# Tuning a minibinder against a RiboL-PSP-HEPN domain protein

Our starting design is a 66-residue minibinder that lays a strand and a helix against its target, a RiboL-PSP-HEPN domain-containing protein from Pseudomonadota.

Target: MATFVEFHEELDQLFGFYFDADMAFSMTKKYLTEIQQKQKISDSSTFMFGDGEPPGPPDQAILASLHSTTLGALKQRMSKNLSDSQRAAQAVLVFTFHIWEEKYRNSLVDKNGIALGTLDSDIMGDLRLIRNCIIHNKAIADNGVSRCKVIKHFLPGASIILTDAIMFEVIRAIRDEFSKWA

Starting binder: PDEDDLPKIVVRFDRILEDGSTSVTQITAYIDEDGEIANIKVEGDKDNVEIILVVIKGVIYVSKLL

Structure prediction before any mutation:
Amino acid sequence: MATFVEFHEELDQLFGFYFDADMAFSMTKKYLTEIQQKQKISDSSTFMFGDGEPPGPPDQAILASLHSTTLGALKQRMSKNLSDSQRAAQAVLVFTFHIWEEKYRNSLVDKNGIALGTLDSDIMGDLRLIRNCIIHNKAIADNGVSRCKVIKHFLPGASIILTDAIMFEVIRAIRDEFSKWA
Amino acid sequence: PDEDDLPKIVVRFDRILEDGSTSVTQITAYIDEDGEIANIKVEGDKDNVEIILVVIKGVIYVSKLL
Repeated sequence: MATFVEFHEELDQLFGFYFDADMAFSMTKKYLTEIQQKQKISDSSTFMFGDGEPPGPPDQAILASLHSTTLGALKQRMSKNLSDSQRAAQAVLVFTFHIWEEKYRNSLVDKNGIALGTLDSDIMGDLRLIRNCIIHNKAIADNGVSRCKVIKHFLPGASIILTDAIMFEVIRAIRDEFSKWA
Repeated sequence: PDEDDLPKIVVRFDRILEDGSTSVTQITAYIDEDGEIANIKVEGDKDNVEIILVVIKGVIYVSKLL
């Protein structure tokens, strides 16, 4: 058995993660750009990340590192609505539907502790359709998005771009849907 | 404090200079129980420390969200 308070708390943590991560990407890009301009650092300069012993000579360092990136590529993927922000948003959306389907859909109780049975929700149906595009169609909208009832921003064939506005709309719609039970 | 007992973040930065040569800096940041930088070890060109610390601070901030 699960409560709406527990569900809303998990949603706060998931969507909070997205907004905090997106802010971190934006601030990091800003500071990188400022320092790059001040010191005249080229975009081709390379960061290499590890968790232990430093790698060997420069060529071997790139091959042995856990992750490497040029400064230019790093700034590009940290740009608003680009790859880092979108991966965070997609992960949050996919996991939101996952915990709904696996934990809350069949287990929620009302304020008196009485089981509500299996719940159906237009917003969660929309999330299922969007999640399917993310997982199975490389985040390109398929024809299924035409069945979305609440989140109507995606056209078949176009990339799914989860903007801040869309993420706010999603969490608002979920809370509006279930606020009558809290 | 024994640095070998702390988790660490290692970042190397190879900066391409105007003459085509490479300026290399590596920072090892040791992370305390609160997730803050307890100590750093800097190897190489100290001119590159500032840009590497921006990257390290970004990693630390995101880790605190989890």

The binder's first strand pairs with a target strand: Val10, Arg12 and Asp14 form backbone hydrogen bonds with target Gly50, Met48 and Thr46. The binder's helix crosses a largely hydrophobic surface, from target Ile35 to Phe17.

All structures and binding outcomes here are computed predictions, not measurements. Each variant alters the incumbent, the best binder so far.

## Gln26Ser

Gln26, on the second strand, grazes target Pro54 and Pro55. Should Gln26Ser go into affinity maturation?

Prediction: Optional; binding seems unaffected. Serine rests against target Pro58 instead, apparently an even trade, and the incumbent stays.

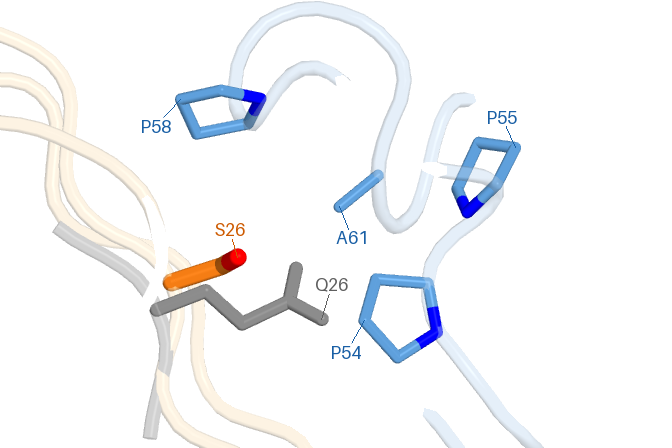
Gln26Ser, with the old side chain gray, the new one orange, and target Pro54, Pro55, Pro58 and Ala61 blue. The close-ups each come from a single predicted structure, whose polar contacts are dashed; the text follows the consensus of the predictions, so the two can differ.

## Val11Asn and Ile51Gly

Strand residue Val11 touches target Phe49, while helix residue Ile51 nestles among target Leu32, Ile35, Ile41, Phe47 and Leu71. Is Val11Asn with Ile51Gly an upgrade?

Prediction: No, it is a severe downgrade, with no reliable binding pose. Lost hydrophobic contact is the likely cause, though we cannot divide the blame.

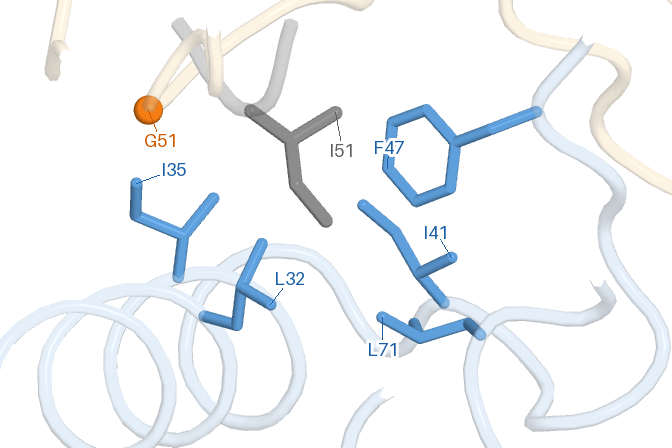
Ile51Gly laid onto the incumbent's pose, among target Leu32, Ile35, Ile41, Phe47 and Leu71.

## Ile51Gln and Leu66Ile

Ile51 fills that hydrophobic cluster, and the terminal Leu66 touches target Phe17. Does Ile51Gln with Leu66Ile favor or disfavor binding?

Prediction: It disfavors binding. Gln51 hydrogen-bonds to the backbone of target Leu32 but loses Phe47 and Leu71, and Ile66 has no lasting partner. A polar amide probably suits the cluster poorly, although either substitution could contribute.

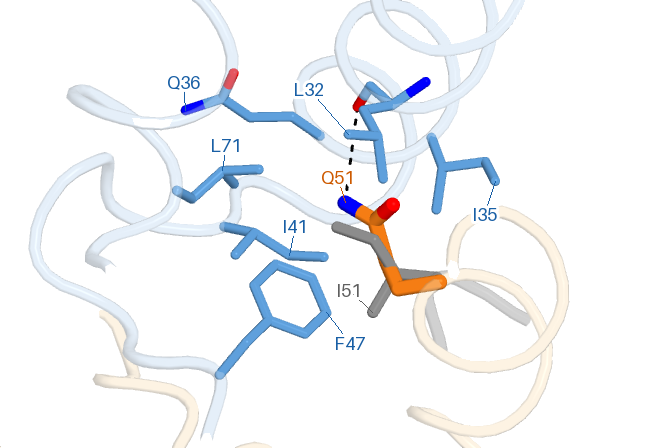
Ile51Gln among target Leu32, Ile35, Ile41, Phe47 and Leu71.

## Arg12Tyr and Leu65Asn

Arg12 lies against target Met48 and Pro58 and bonds to the Gly56 backbone. Leu65, ending the helix, touches target Phe17, Asp20 and Ala21. Suppose we introduce Arg12Tyr and Leu65Asn: what happens to binding?

Prediction: Probably little change, so neither is kept. Tyr12 retains target Met48, while Asn65 makes no steady contact. Elsewhere, gains such as binder Ile16 bonding to target Ser42 may offset the losses.

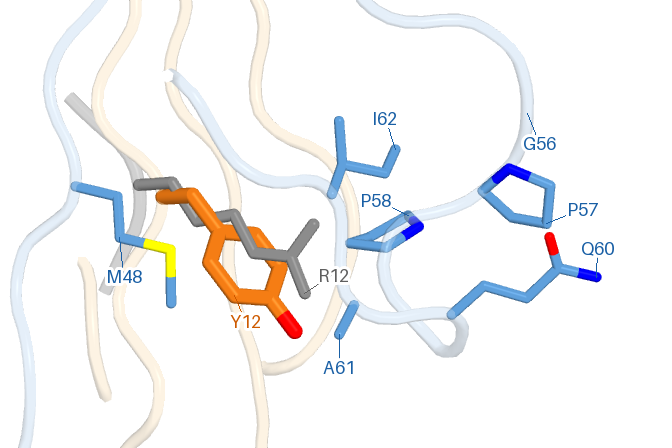
Arg12Tyr near target Met48, Gly56 and Pro58.

## Arg12Glu

Arg12Glu reverses the charge beside target Met48, Gly56 and Pro58. Does this variant outperform the incumbent?

Prediction: No, it underperforms badly, and no convincing complex emerges. Arginine can donate hydrogen bonds to the target loop's backbone carbonyls; glutamate cannot, and may be repelled by them.

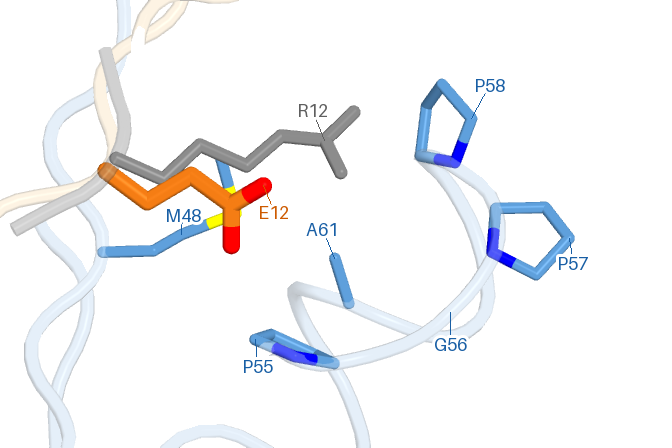
Arg12Glu laid onto the incumbent's pose, near target Met48, Gly56 and Pro58.

## Leu66Arg

Leu66 leans on target Phe17 alone. Should Leu66Arg go into affinity maturation?

Prediction: Optional; binding seems unchanged, and leucine stays. Arginine only brushes target Phe17, suggesting that this terminal contact contributes little.

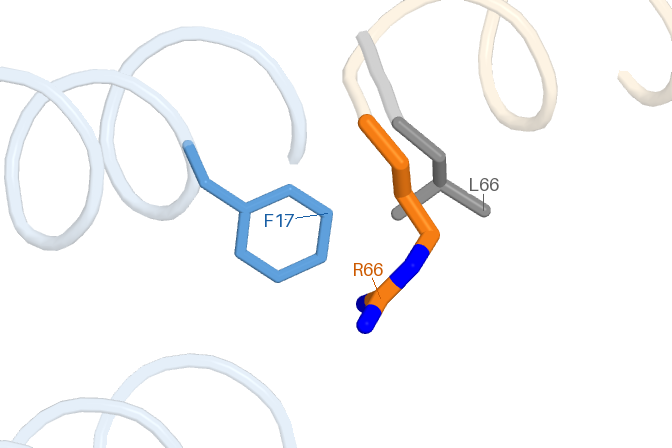
Leu66Arg beside target Phe17.

## Phe13Leu

Phe13, on the pairing strand, contacts target Ile41, Ser45, Thr46 and Phe47. Is Phe13Leu an upgrade?

Prediction: No, it is a sideways move. Leucine keeps target Ser45 and Phe47, so a smaller hydrophobic side chain apparently suffices.

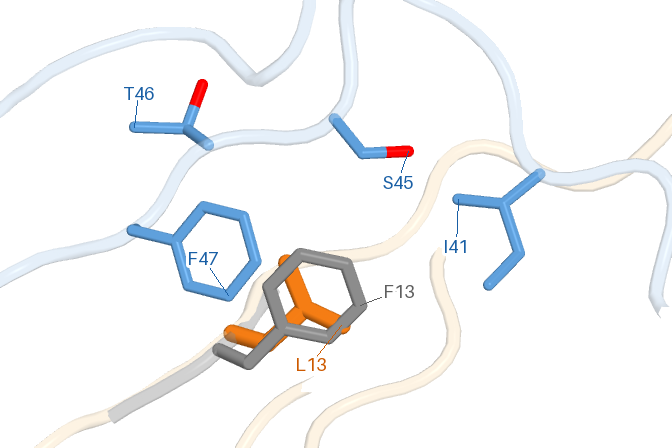
Phe13Leu with target Ile41, Ser45, Thr46 and Phe47.

## Leu17Ser and Glu43Ile

Neither Leu17, on the first strand, nor Glu43, on the third, touches the target consistently. Does Leu17Ser with Glu43Ile favor or disfavor binding?

Prediction: It favors binding, and both substitutions enter the incumbent. Ile43 meets target Pro58, Ser17 skims target Lys40, Ile41 and Ser42, and binder Ile16 gains a backbone bond to that serine. Covering proline's nonpolar ring and extending the backbone pairing may both help, but neither substitution is tested alone.

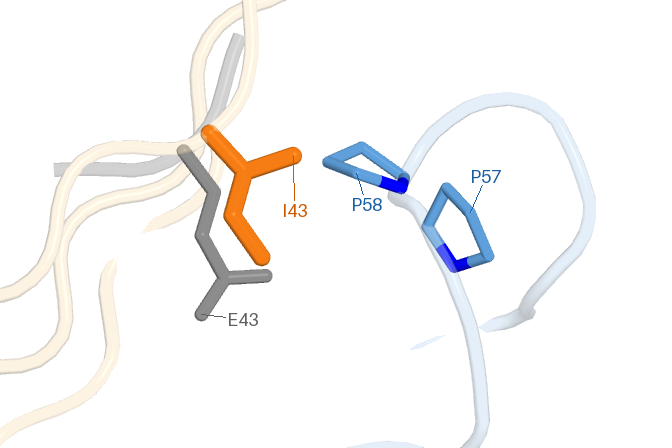
Glu43Ile beside target Pro57 and Pro58.

## Arg12Phe

Arg12 still lies on target Met48 and now bonds to the backbone of target Pro58 and Ala61. What would Arg12Phe do to binding?

Prediction: It would probably weaken sharply. No dependable pose is found. Since tyrosine is tolerated, albeit in another background, the missing polar group may matter more than the ring's bulk.

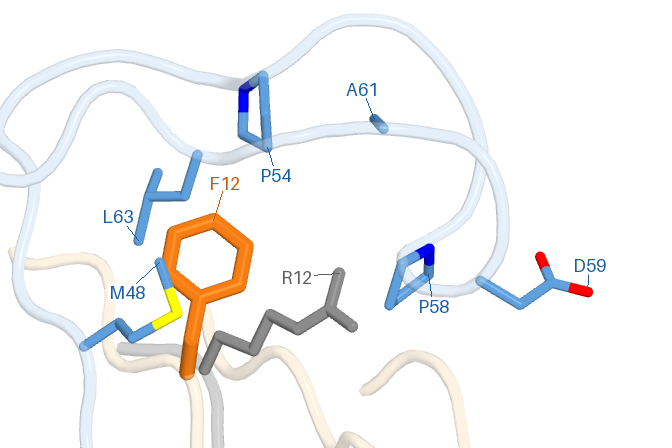
Arg12Phe laid onto the incumbent's pose, near target Met48, Pro58 and Ala61.

## Arg15Thr

Arg15, on the first strand, hydrogen-bonds to both backbone and side chain of target Gln39 and rests on Ile41. Does Arg15Thr outperform the incumbent?

Prediction: No, it underperforms. Threonine keeps target Ile41 but seems too short to reach Gln39. Binder Ile51 also loses target Phe47.

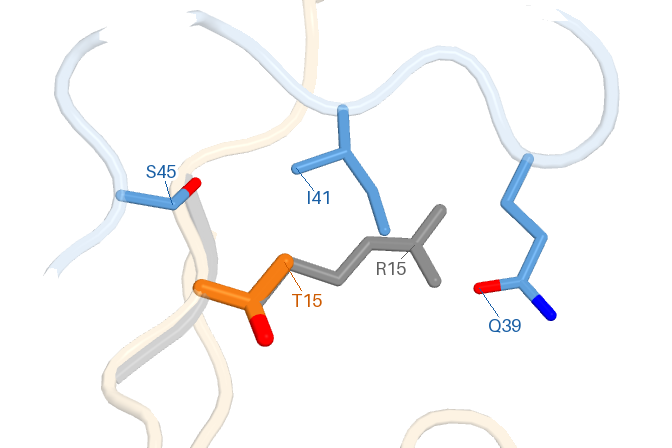
Arg15Thr with target Gln39, Ile41 and Ser45.

## Phe13Trp and Glu50Trp

Phe13 sits against target Ile41 and Ser45 through Phe47. Helix residue Glu50 touches target Ile35 and forms a salt bridge with Lys38. Should Phe13Trp and Glu50Trp go into affinity maturation?

Prediction: No; together they seem to undermine binding severely, leaving no trustworthy pose. Crowding at position 13, loss of the salt bridge, or both could be responsible.

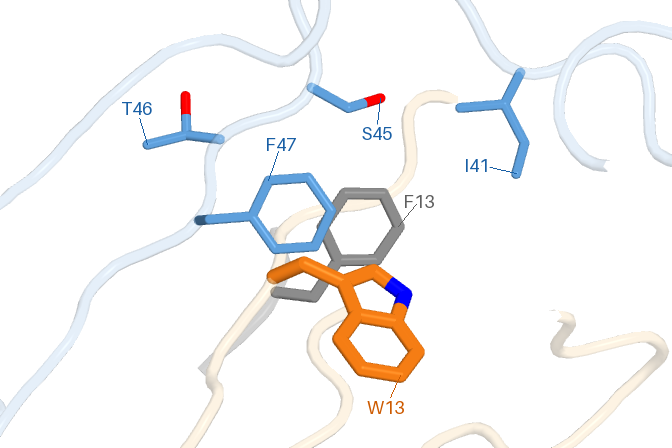
Phe13Trp laid onto the incumbent's pose, with target Ile41, Ser45, Thr46 and Phe47.

## Leu65Gly

Leu65 covers target Phe17, Asp20 and Ala21. Is Leu65Gly an upgrade?

Prediction: No, it is a steep downgrade, and the binder cannot be placed with confidence. Asparagine, alongside Arg12Tyr, gives up those contacts without a net penalty, so glycine may do further harm by loosening the helix.

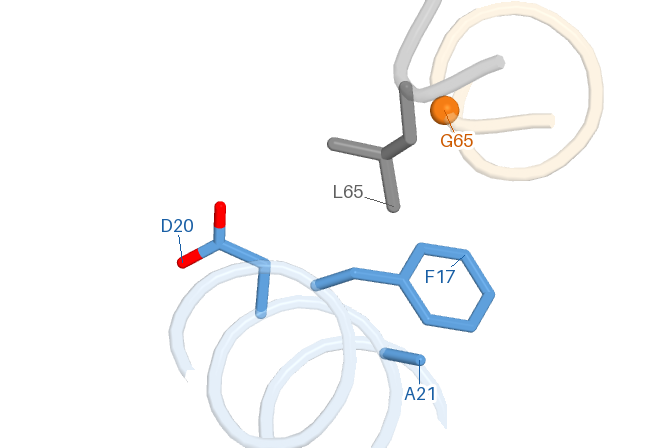
Leu65Gly laid onto the incumbent's pose, facing target Phe17, Asp20 and Ala21.

## Val10Thr

Val10 pairs with target Gly50 and touches Gly52 and Leu63. Does Val10Thr favor or disfavor binding?

Prediction: It does neither, and valine stays. Threonine keeps the pairing and target Leu63, adding a hydrogen bond to the Gly52 backbone. That bond may merely repay the cost of taking the hydroxyl from water.

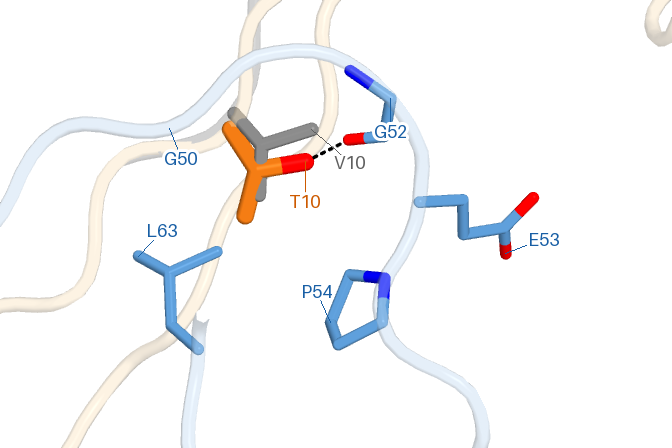
Val10Thr near target Gly50, Gly52 and Leu63.

## Arg12Gln

Arg12 reaches across target Met48 to the backbone of Pro58 and Ala61. Suppose we introduce Arg12Gln: what happens to binding?

Prediction: Probably very little, and arginine stays. Glutamine keeps target Met48, touches Ala61 and Ile62, and bonds to the Ile62 backbone. Positive charge therefore appears dispensable here.

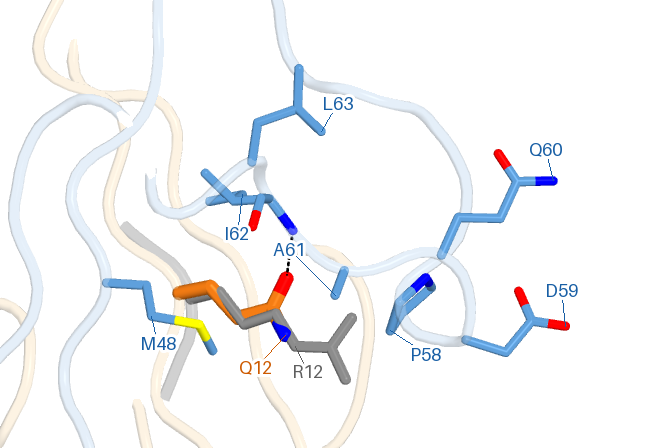
Arg12Gln near target Met48, Ala61 and Ile62.

## Asp14Asn and Leu65Asn

Asp14 pairs with target Thr46, and Leu65 contacts target Phe17, Asp20 and Ala21. Does Asp14Asn with Leu65Asn outperform the incumbent?

Prediction: No, it falls far behind, without a credible pose. The contacts do not explain this: asparagine could keep the backbone bond, and Leu65Asn is tolerated in an earlier combination.

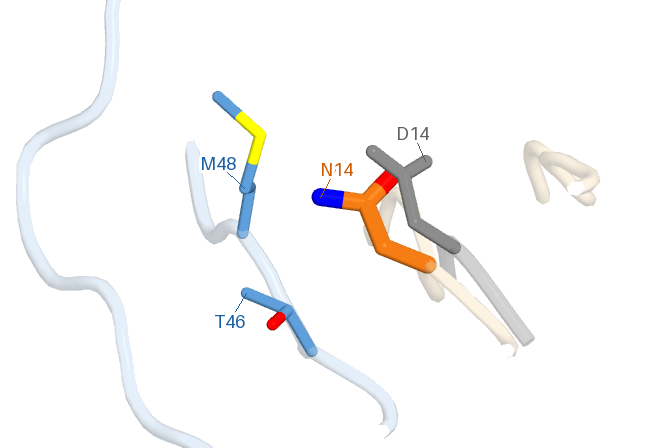
Asp14Asn laid onto the incumbent's pose, beside target Thr46 and Met48.

## Arg12Leu and Arg15Glu

Arg12 bonds to target Pro58 and Ala61, and Arg15 to target Gln39. Should Arg12Leu and Arg15Glu go into affinity maturation?

Prediction: No; binding seems greatly weakened, and no clear pose remains. Neither new side chain can donate a hydrogen bond, a plausible cause, though their effects cannot be separated.

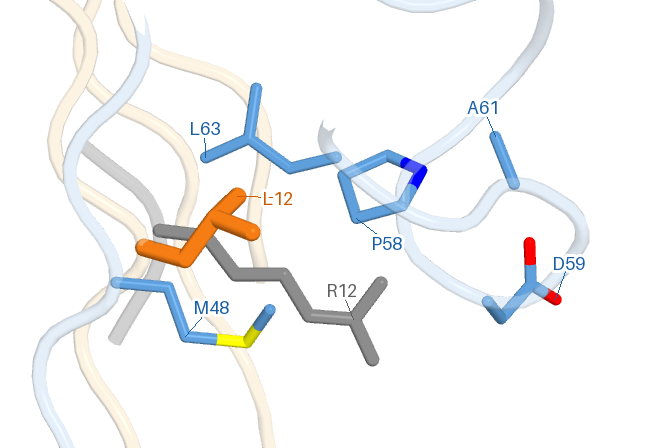
Arg12Leu laid onto the incumbent's pose, near target Met48, Pro58 and Ala61.

## Gly58Phe

Gly58 sits mid-helix with no consistent target contact. Is Gly58Phe an upgrade?

Prediction: Yes, it is an upgrade and joins the incumbent. The ring settles against target Ala24, Phe25, Thr28 and Met78. It probably fills a vacant, mostly nonpolar hollow, and replacing glycine may also steady the helix.

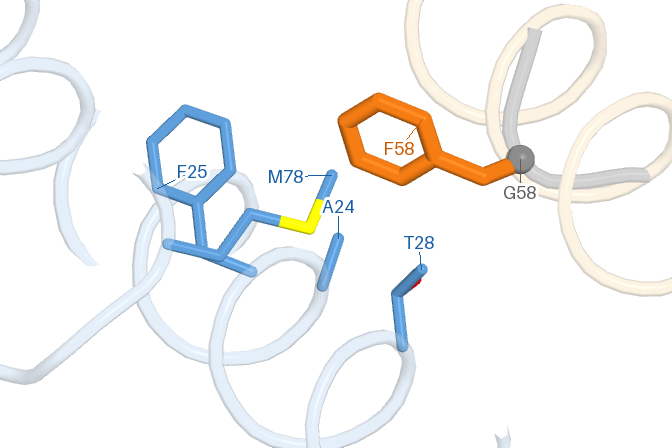
Gly58Phe among target Ala24, Phe25, Thr28 and Met78.

## What this target wants

The best design carries Leu17Ser, Glu43Ile and Gly58Phe, and is predicted to bind far better than the start.

Final binder: PDEDDLPKIVVRFDRISEDGSTSVTQITAYIDEDGEIANIKVIGDKDNVEIILVVIKFVIYVSKLL

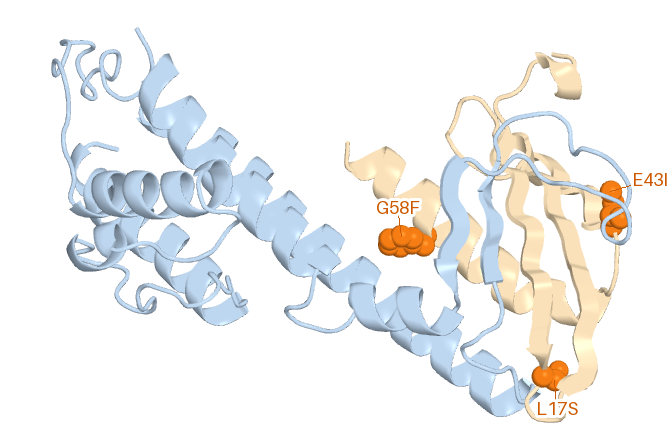
The final complex, target pale blue and binder pale orange, with the substituted side chains as orange spheres.

The predictions favor a strand paired with the target from Thr46 to Gly50, beside a helix with a hydrophobic face. On that helix, they favor Phe58 against target Phe25 and Met78, and probably a nonpolar residue such as Ile51 against target Leu32 and Phe47. Binder Ser17 and Ile43 are favored as a pair.

On the binder's strand, position 13 accepts phenylalanine or leucine, and position 15 prefers arginine, which reaches target Gln39, over threonine. Position 12 appears to prefer side chains able to donate hydrogen bonds. Positions 10, 26 and 66 tolerate the single substitutions tried.

The predictions argue against glutamate or phenylalanine at binder position 12 and glycine at 65. With less certainty, because the substitutions come in pairs, they also warn against removing hydrophobic side chains at 11 and 51, placing tryptophans at 13 and 50, or placing asparagines at 14 and 65.